# A nanobody against a helical patch of a glyoxalase-family protein

How can a binder cover a surface where bulky tryptophans sit beside tiny alanines? It needs side chains of complementary size, while also satisfying any polar groups it buries. The target here is a glyoxalase/bleomycin resistance/dioxygenase family protein from Pseudomonadota.

Target sequence: MSLRVADLAVSTTFYTALLGVAPKDRAARYSTFLVPHLRLNLVLLVNDRGAPLDTYSLYHLGLAVPDKAAVVAAYWRAWALGVEVVKPPRSTWKGTPLHELWLRDPTGYLIEIYARMTAEDLQARPADDRETFLVEGTTGAG

Starting nanobody: QVQLVESGGGLVQAGGSLRLSCAASGSSYPIKKMGWYRQAPGKQRELVAAINVKDRIKYADSVKGRFTLSRDNAKNTVYLQMNSLKPEDTAVYYCNVFSLHFYWGQGTQVTVSS

The two are predicted to dock like this:
Amino acid sequence: MSLRVADLAVSTTFYTALLGVAPKDRAARYSTFLVPHLRLNLVLLVNDRGAPLDTYSLYHLGLAVPDKAAVVAAYWRAWALGVEVVKPPRSTWKGTPLHELWLRDPTGYLIEIYARMTAEDLQARPADDRETFLVEGTTGAG
Amino acid sequence: QVQLVESGGGLVQAGGSLRLSCAASGSSYPIKKMGWYRQAPGKQRELVAAINVKDRIKYADSVKGRFTLSRDNAKNTVYLQMNSLKPEDTAVYYCNVFSLHFYWGQGTQVTVSS
């Protein structure tokens, strides 16, 4: 997966902290992240034309993480960086049940961090399918 | 590896004050989050207060108005001023630091007698 970014240094710092790994390669015009345990190969590319980056046509990018704890950990990594939390870390039950967190990256790309529920997780499903917030004080994002 | 040195815990009467400190050293990456968690016997570890790179501070609802988190960036040290202490504040308090990874202190006991 390759993304053109508004600021390569800023986005490289963001993804380094979000993913918890240093870039495999860091060059003047790109940074690469190889994260085998997430099955992720991410390339960040400089915006060398200076053209406006269209973040509307790409509705969101999904990053699968192993479990609920990894979704919560990703929240704290994002919060530590002071980045925008669009939807707080929560369990959602309607449709495909997931633990999920929505972030906006430094360029404005919408990032969904998600984990599928275990059979044990599904036992906590409320009768009314209301979402369950995973971190105190985050019901309004943030 | 990051080393965390915690101090300031102890025994205090209800209504009293304590100040916790945690100094971080040895990080190869900039520190992005510093703060305190606590764990009372039989309970889950909970956030008390944390500060991020933009100096935004998050407090647990149970400590708002009584506890103040501050940071000395030159010393990579975070302080928790705990005022108007209650028996319910009795717990082991853990320093928590994030750089590339999350790091935890050994914990310091705070005991508030009634």

Numbering runs sequentially along each chain, without an antibody scheme. The site includes the target's helical residues T13, T16, A17, W76, R77, W79, A80 and L81, and its loop residues G20, V21 and G82. All structures and binding outcomes here are computed predictions rather than measurements. Each step makes substitutions in the running best, initially the starting nanobody, and is compared with it.

## CDR2 and CDR3

Problem 1. Label N52M/L100P as a predicted gain, loss or neutral change in binding.

Solution. A large predicted loss, so the starting design stays. In CDR2, N52 hydrogen-bonds to the backbone of target W79, a bond methionine cannot be expected to replace. In CDR3, L100 rests against target G20 and V21. The variant has no reliable placement, and either substitution could be responsible.

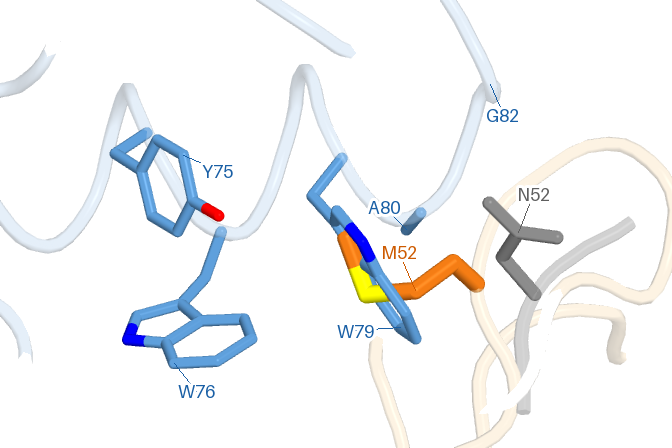
N52M, overlaid on the earlier pose near target W79 and A80, with the old side chain gray, the new one orange and target residues blue. Only one of the repeated predictions is pictured each time, with dashes for its possible hydrogen bonds; the discussion ignores those that don't recur across predictions.

Problem 2. Could A50Y/N52I weaken the modelled interaction?

Solution. Yes, it likely weakens it greatly, and the pair is dropped. The small A50 of CDR2 lies against target W79, where tyrosine may be too bulky, while isoleucine removes N52's hydrogen-bonding amide. With no dependable pose, both explanations remain inferences.

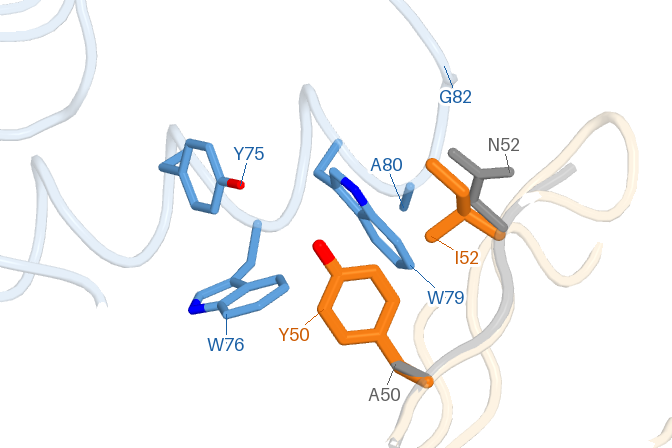
A50Y/N52I, overlaid on the earlier pose near target W76, W79 and A80.

Problem 3. What does F98L/L100K do to predicted binding?

Solution. It weakens it sharply and is discarded. The CDR3 ring of F98 touches target A17, R77 and A80, and leucine is smaller. Lysine brings a charge to L100's nonpolar contact with target G20 and V21. The variant's position is too uncertain to show which change matters.

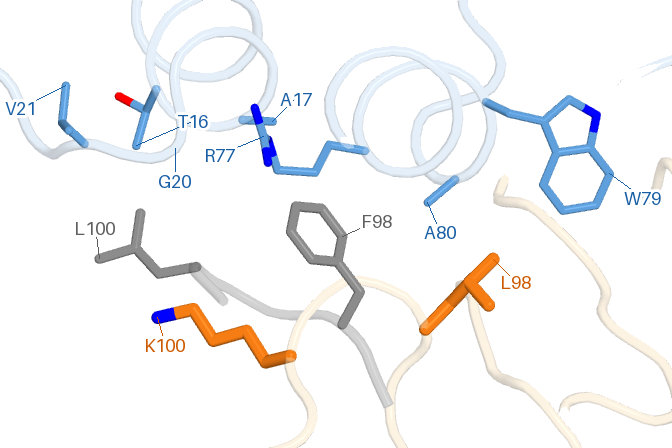
F98L/L100K near target A17, G20, V21, R77 and A80.

Problem 4. Is K58Y/L100I a predicted gain, loss or neutral change?

Solution. A large predicted loss, leaving the starting design in place. K58 of CDR2 lies along target W76 and W79, whose rings can suit a flexible, positively charged chain. Tyrosine is stiffer and neutral, while isoleucine moves L100's branch toward the backbone. Either might spoil the fit, and no trustworthy pose emerges.

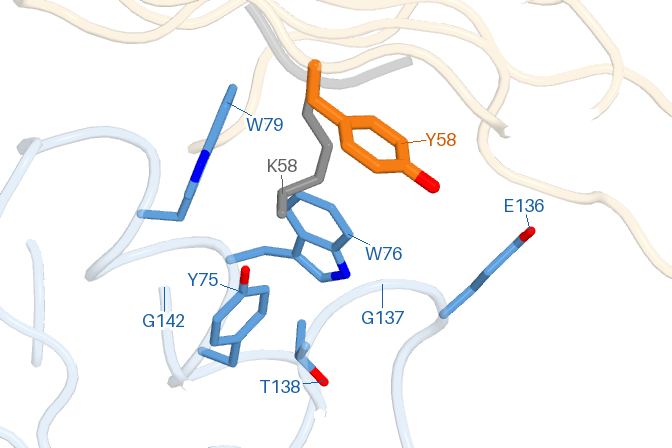
K58Y, overlaid on the earlier pose near target Y75, W76 and W79.

## CDR1 and its CDR2 neighbours

Problem 5. Could K32Y/R56Q weaken the modelled interaction?

Solution. Unlikely; it should strengthen it, and this becomes the running best. In CDR1, Y32 keeps the lysine's contacts with target A17, A80 and L81 and also reaches T13. An aromatic ring plausibly covers this largely nonpolar patch better. In CDR2, R56 only grazes target W79, and Q56 grazes W79 and G82. The contacts point toward Y32, but its effect is not isolated.

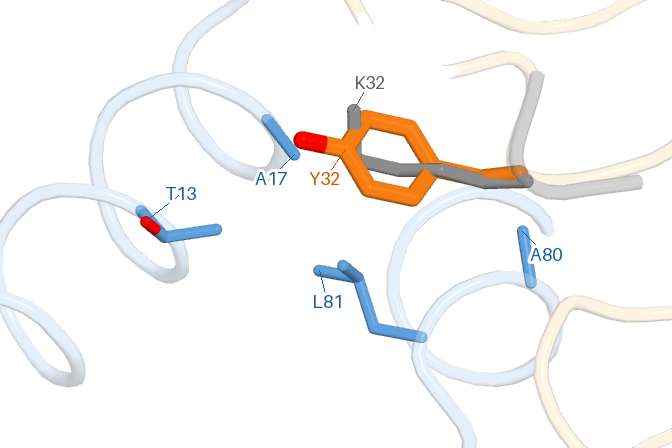
K32Y near target T13, A17, A80 and L81.

Problem 6. What does K33L/I51W do to predicted binding?

Solution. It weakens it greatly, and the running best stands. K33 of CDR1 stretches across target W76, W79 and A80, and leucine lacks both its reach and its charge. I51 of CDR2 merely brushes target W79, so tryptophan might instead disturb the nanobody's own packing. No credible pose is available to check either idea.

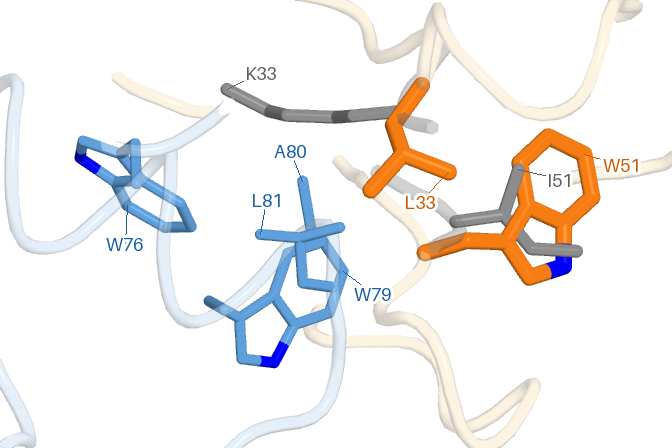
K33L/I51W, overlaid on the earlier pose near target W76, W79 and A80.

Problem 7. Label N52Y/K58Y as a predicted gain, loss or neutral change.

Solution. A large predicted loss, with no settled pose, so neither is kept. In the running best, K58 hydrogen-bonds to target Y75 and N52 to the backbone of target W79. Two new rings may disrupt these bonds and crowd the tryptophans.

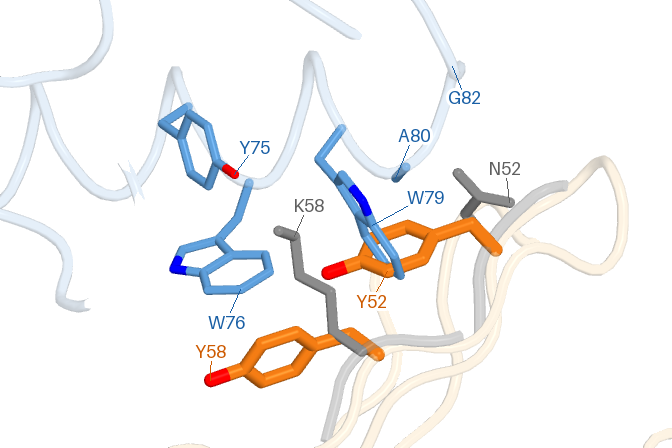
N52Y/K58Y, overlaid on the earlier pose near target Y75, W76 and W79.

Problem 8. Could Y32G/I51K weaken the modelled interaction?

Solution. Yes, probably by a wide margin, and it is set aside. G32 makes no steady contact where tyrosine covers target T13, A17, A80 and L81. K51, like isoleucine, only skims target W79. Binder F98 gains contact with target L81, but binder V53 loses its backbone hydrogen bond to target A80. Losing the ring is a plausible cause, though K51 may contribute.

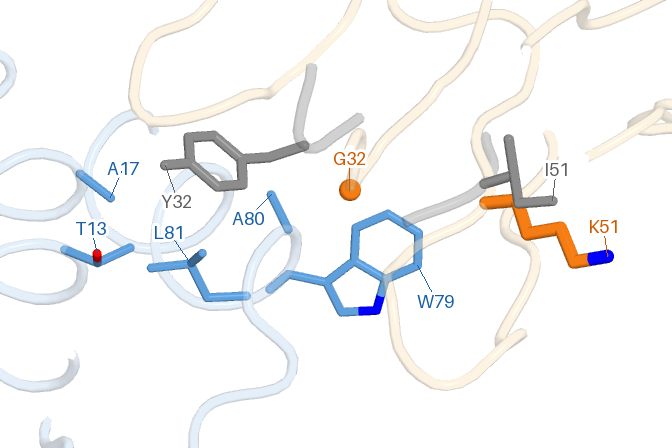
Y32G/I51K near target T13, A17, W79, A80 and L81.

## Around the tryptophans and the glycine–valine loop

Problem 9. What does Q56K/L100P do to predicted binding?

Solution. It weakens it, and the running best is unchanged. Binder L100 touches target T16, G20 and V21, and its backbone hydrogen-bonds to target R77. P100 trades all this for contact with target A17, perhaps because its short, rigid ring reshapes the loop. K56 stays peripheral, brushing target W79 but no longer G82, so proline is the likelier cause.

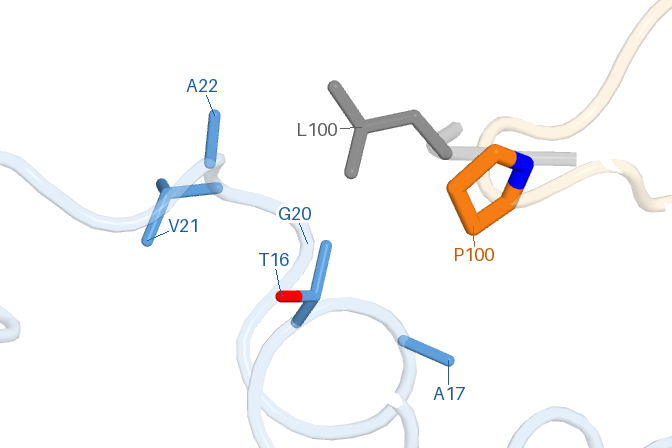
L100P near target T16, A17, G20 and V21.

Problem 10. Is N52L/K58R a predicted gain, loss or neutral change?

Solution. A large predicted loss, so it is not carried forward. Leucine resembles N52 in size but cannot hydrogen-bond to the backbone of target W79. Arginine preserves K58's charge beside target Y75, W76 and W79, with a broader tip. The missing amide is a reasonable suspect, but the variant cannot be placed reliably.

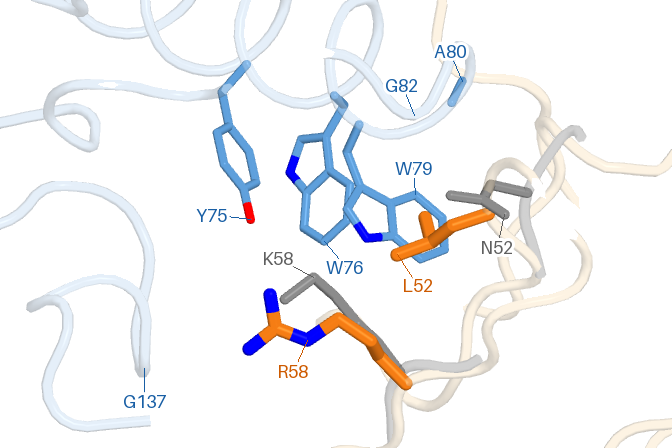
N52L/K58R, overlaid on the earlier pose near target Y75, W76 and W79.

Problem 11. Could A50I/F98L weaken the modelled interaction?

Solution. Unlikely; it should strengthen it, and both substitutions join the running best. I50 reaches target W76 as well as W79, plausibly filling space that alanine leaves empty. L98 retains target R77 but gives up A17 and A80, and binder L100 loses target T16. These losses do not explain the improvement, so I50 is the likelier contributor. F98L is evidently tolerated here, which casts suspicion on L100K in step 3, although the background differs.

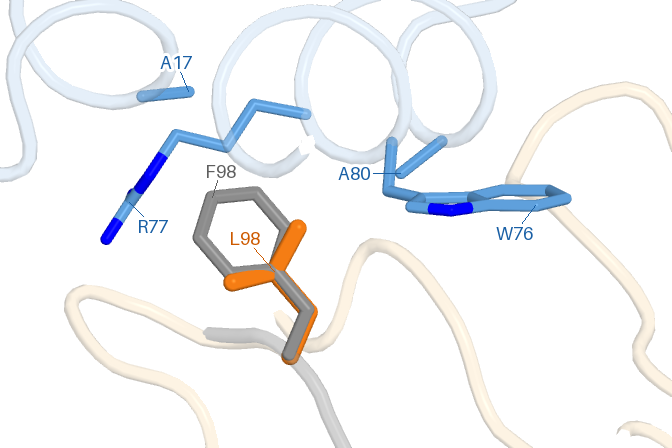
F98L near target A17, W76, R77 and A80.

Problem 12. What does Y29H/I50Y do to predicted binding?

Solution. It weakens it severely, and the pair is rejected. Y29 of CDR1 touches target T16, and histidine offers a smaller, more polar ring. Tyrosine may overfill I50's space against target W76 and W79. That would agree with step 2, but neither variant has a dependable pose or isolates Y50.

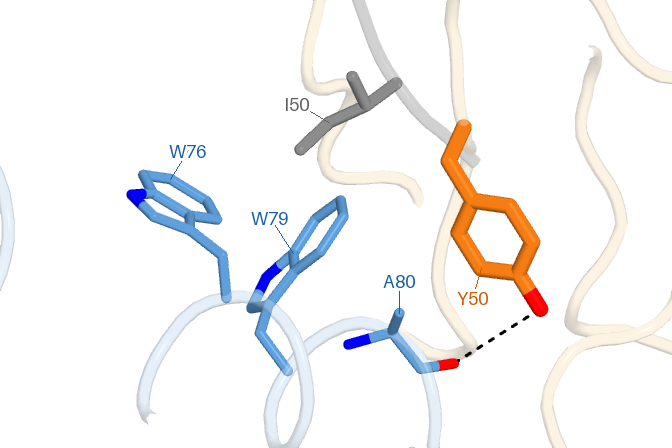
I50Y near target W76, W79 and A80.

## The backbone at the helix end

Problem 13. Label N52Y/V53Y as a predicted gain, loss or neutral change.

Solution. A large predicted loss, and the running best remains. Binder V53 touches target L81 and forms a backbone-to-backbone hydrogen bond with target A80, next to N52's bond with W79. Two tyrosines may prevent so close an approach, though the placement is too uncertain to tell.

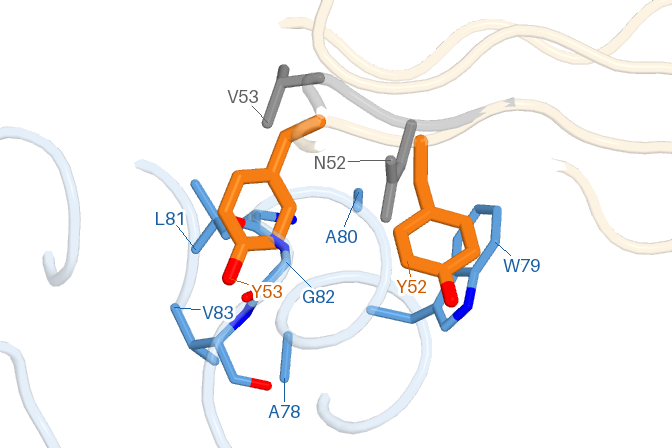
N52Y/V53Y, overlaid on the earlier pose near target W79, A80, L81 and G82.

Problem 14. Could K33M/N52D weaken the modelled interaction?

Solution. Yes, it likely weakens it greatly, and it is dropped. Methionine keeps much of K33's length against target W79 and A80 but removes the charge. Aspartate keeps N52's shape but cannot donate a hydrogen bond to a backbone carbonyl. No convincing pose results, so shape alone may not suffice at one or both positions.

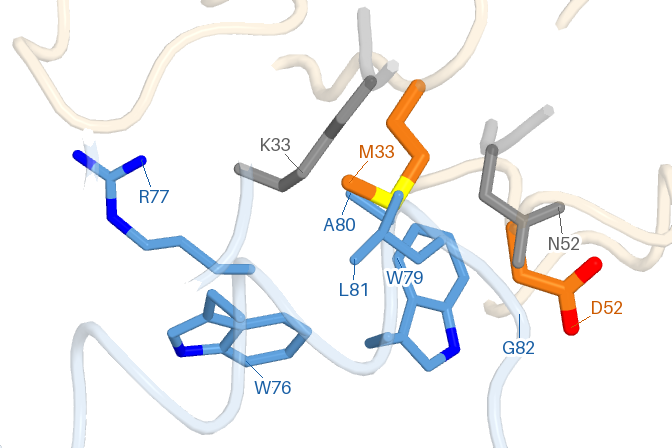
K33M/N52D, overlaid on the earlier pose near target W76, W79 and A80.

Problem 15. What does I51Y/N52K do to predicted binding?

Solution. It weakens it sharply, leaving no reliable pose, and the running best holds. Lysine can donate hydrogen bonds but may be too long for N52's place against target W79 and A80. Tyrosine adds bulk at binder position 51, which hardly meets the target.

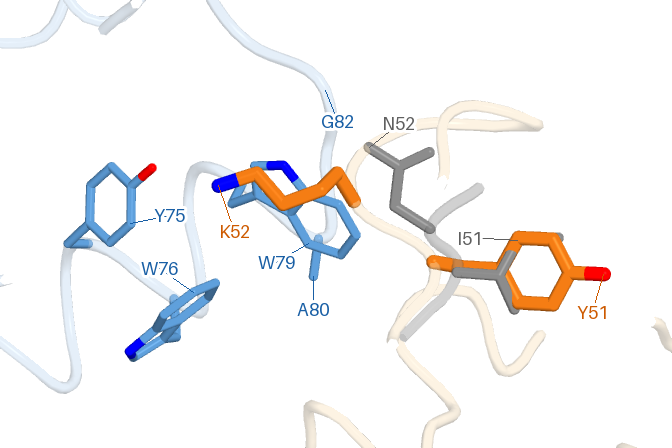
I51Y/N52K, overlaid on the earlier pose near target W79 and A80.

## The whole interface

The overall best is the design from step 11, carrying K32Y/A50I/R56Q/F98L. It is predicted to bind far better than the start, with a confidently modelled interface.

Final nanobody: QVQLVESGGGLVQAGGSLRLSCAASGSSYPIYKMGWYRQAPGKQRELVAIINVKDQIKYADSVKGRFTLSRDNAKNTVYLQMNSLKPEDTAVYYCNVLSLHFYWGQGTQVTVSS

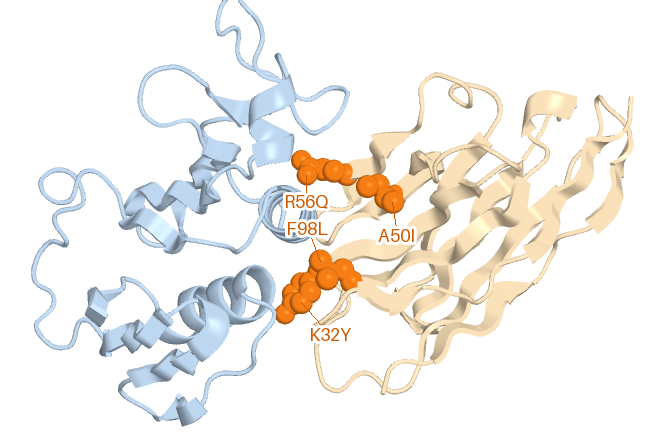
The final complex, with the target pale blue, the binder pale orange and side chains that differ from the start as orange spheres.

The predictions favor a binder that covers the target's nonpolar surface while hydrogen-bonding to the backbone at the helix end. Binder N52, V53 and K54 bond to the backbone of target W79, A80 and G82, respectively. A small, neutral amide appears best at position 52: every replacement tried fares far worse, although always alongside another substitution.

Around this core, the predictions favor an aromatic ring at binder position 32 over target A17, A80 and L81, and a medium-sized aliphatic chain at 50 against target W76 and W79. They also favor keeping the binder's lysines at 33 and 58 beside the tryptophans, and its leucine at 100 against target G20 and V21. Binder L98 and F102 meet target R77, with F102 and framework L47 covering W76, while a neutral glutamine is accommodated at peripheral position 56.

On the evidence of these paired substitutions, the binder changes to avoid are glycine at 32, tyrosine at 50, bulky or charged replacements at 51, proline or lysine at 100, and any loss of the asparagine at 52.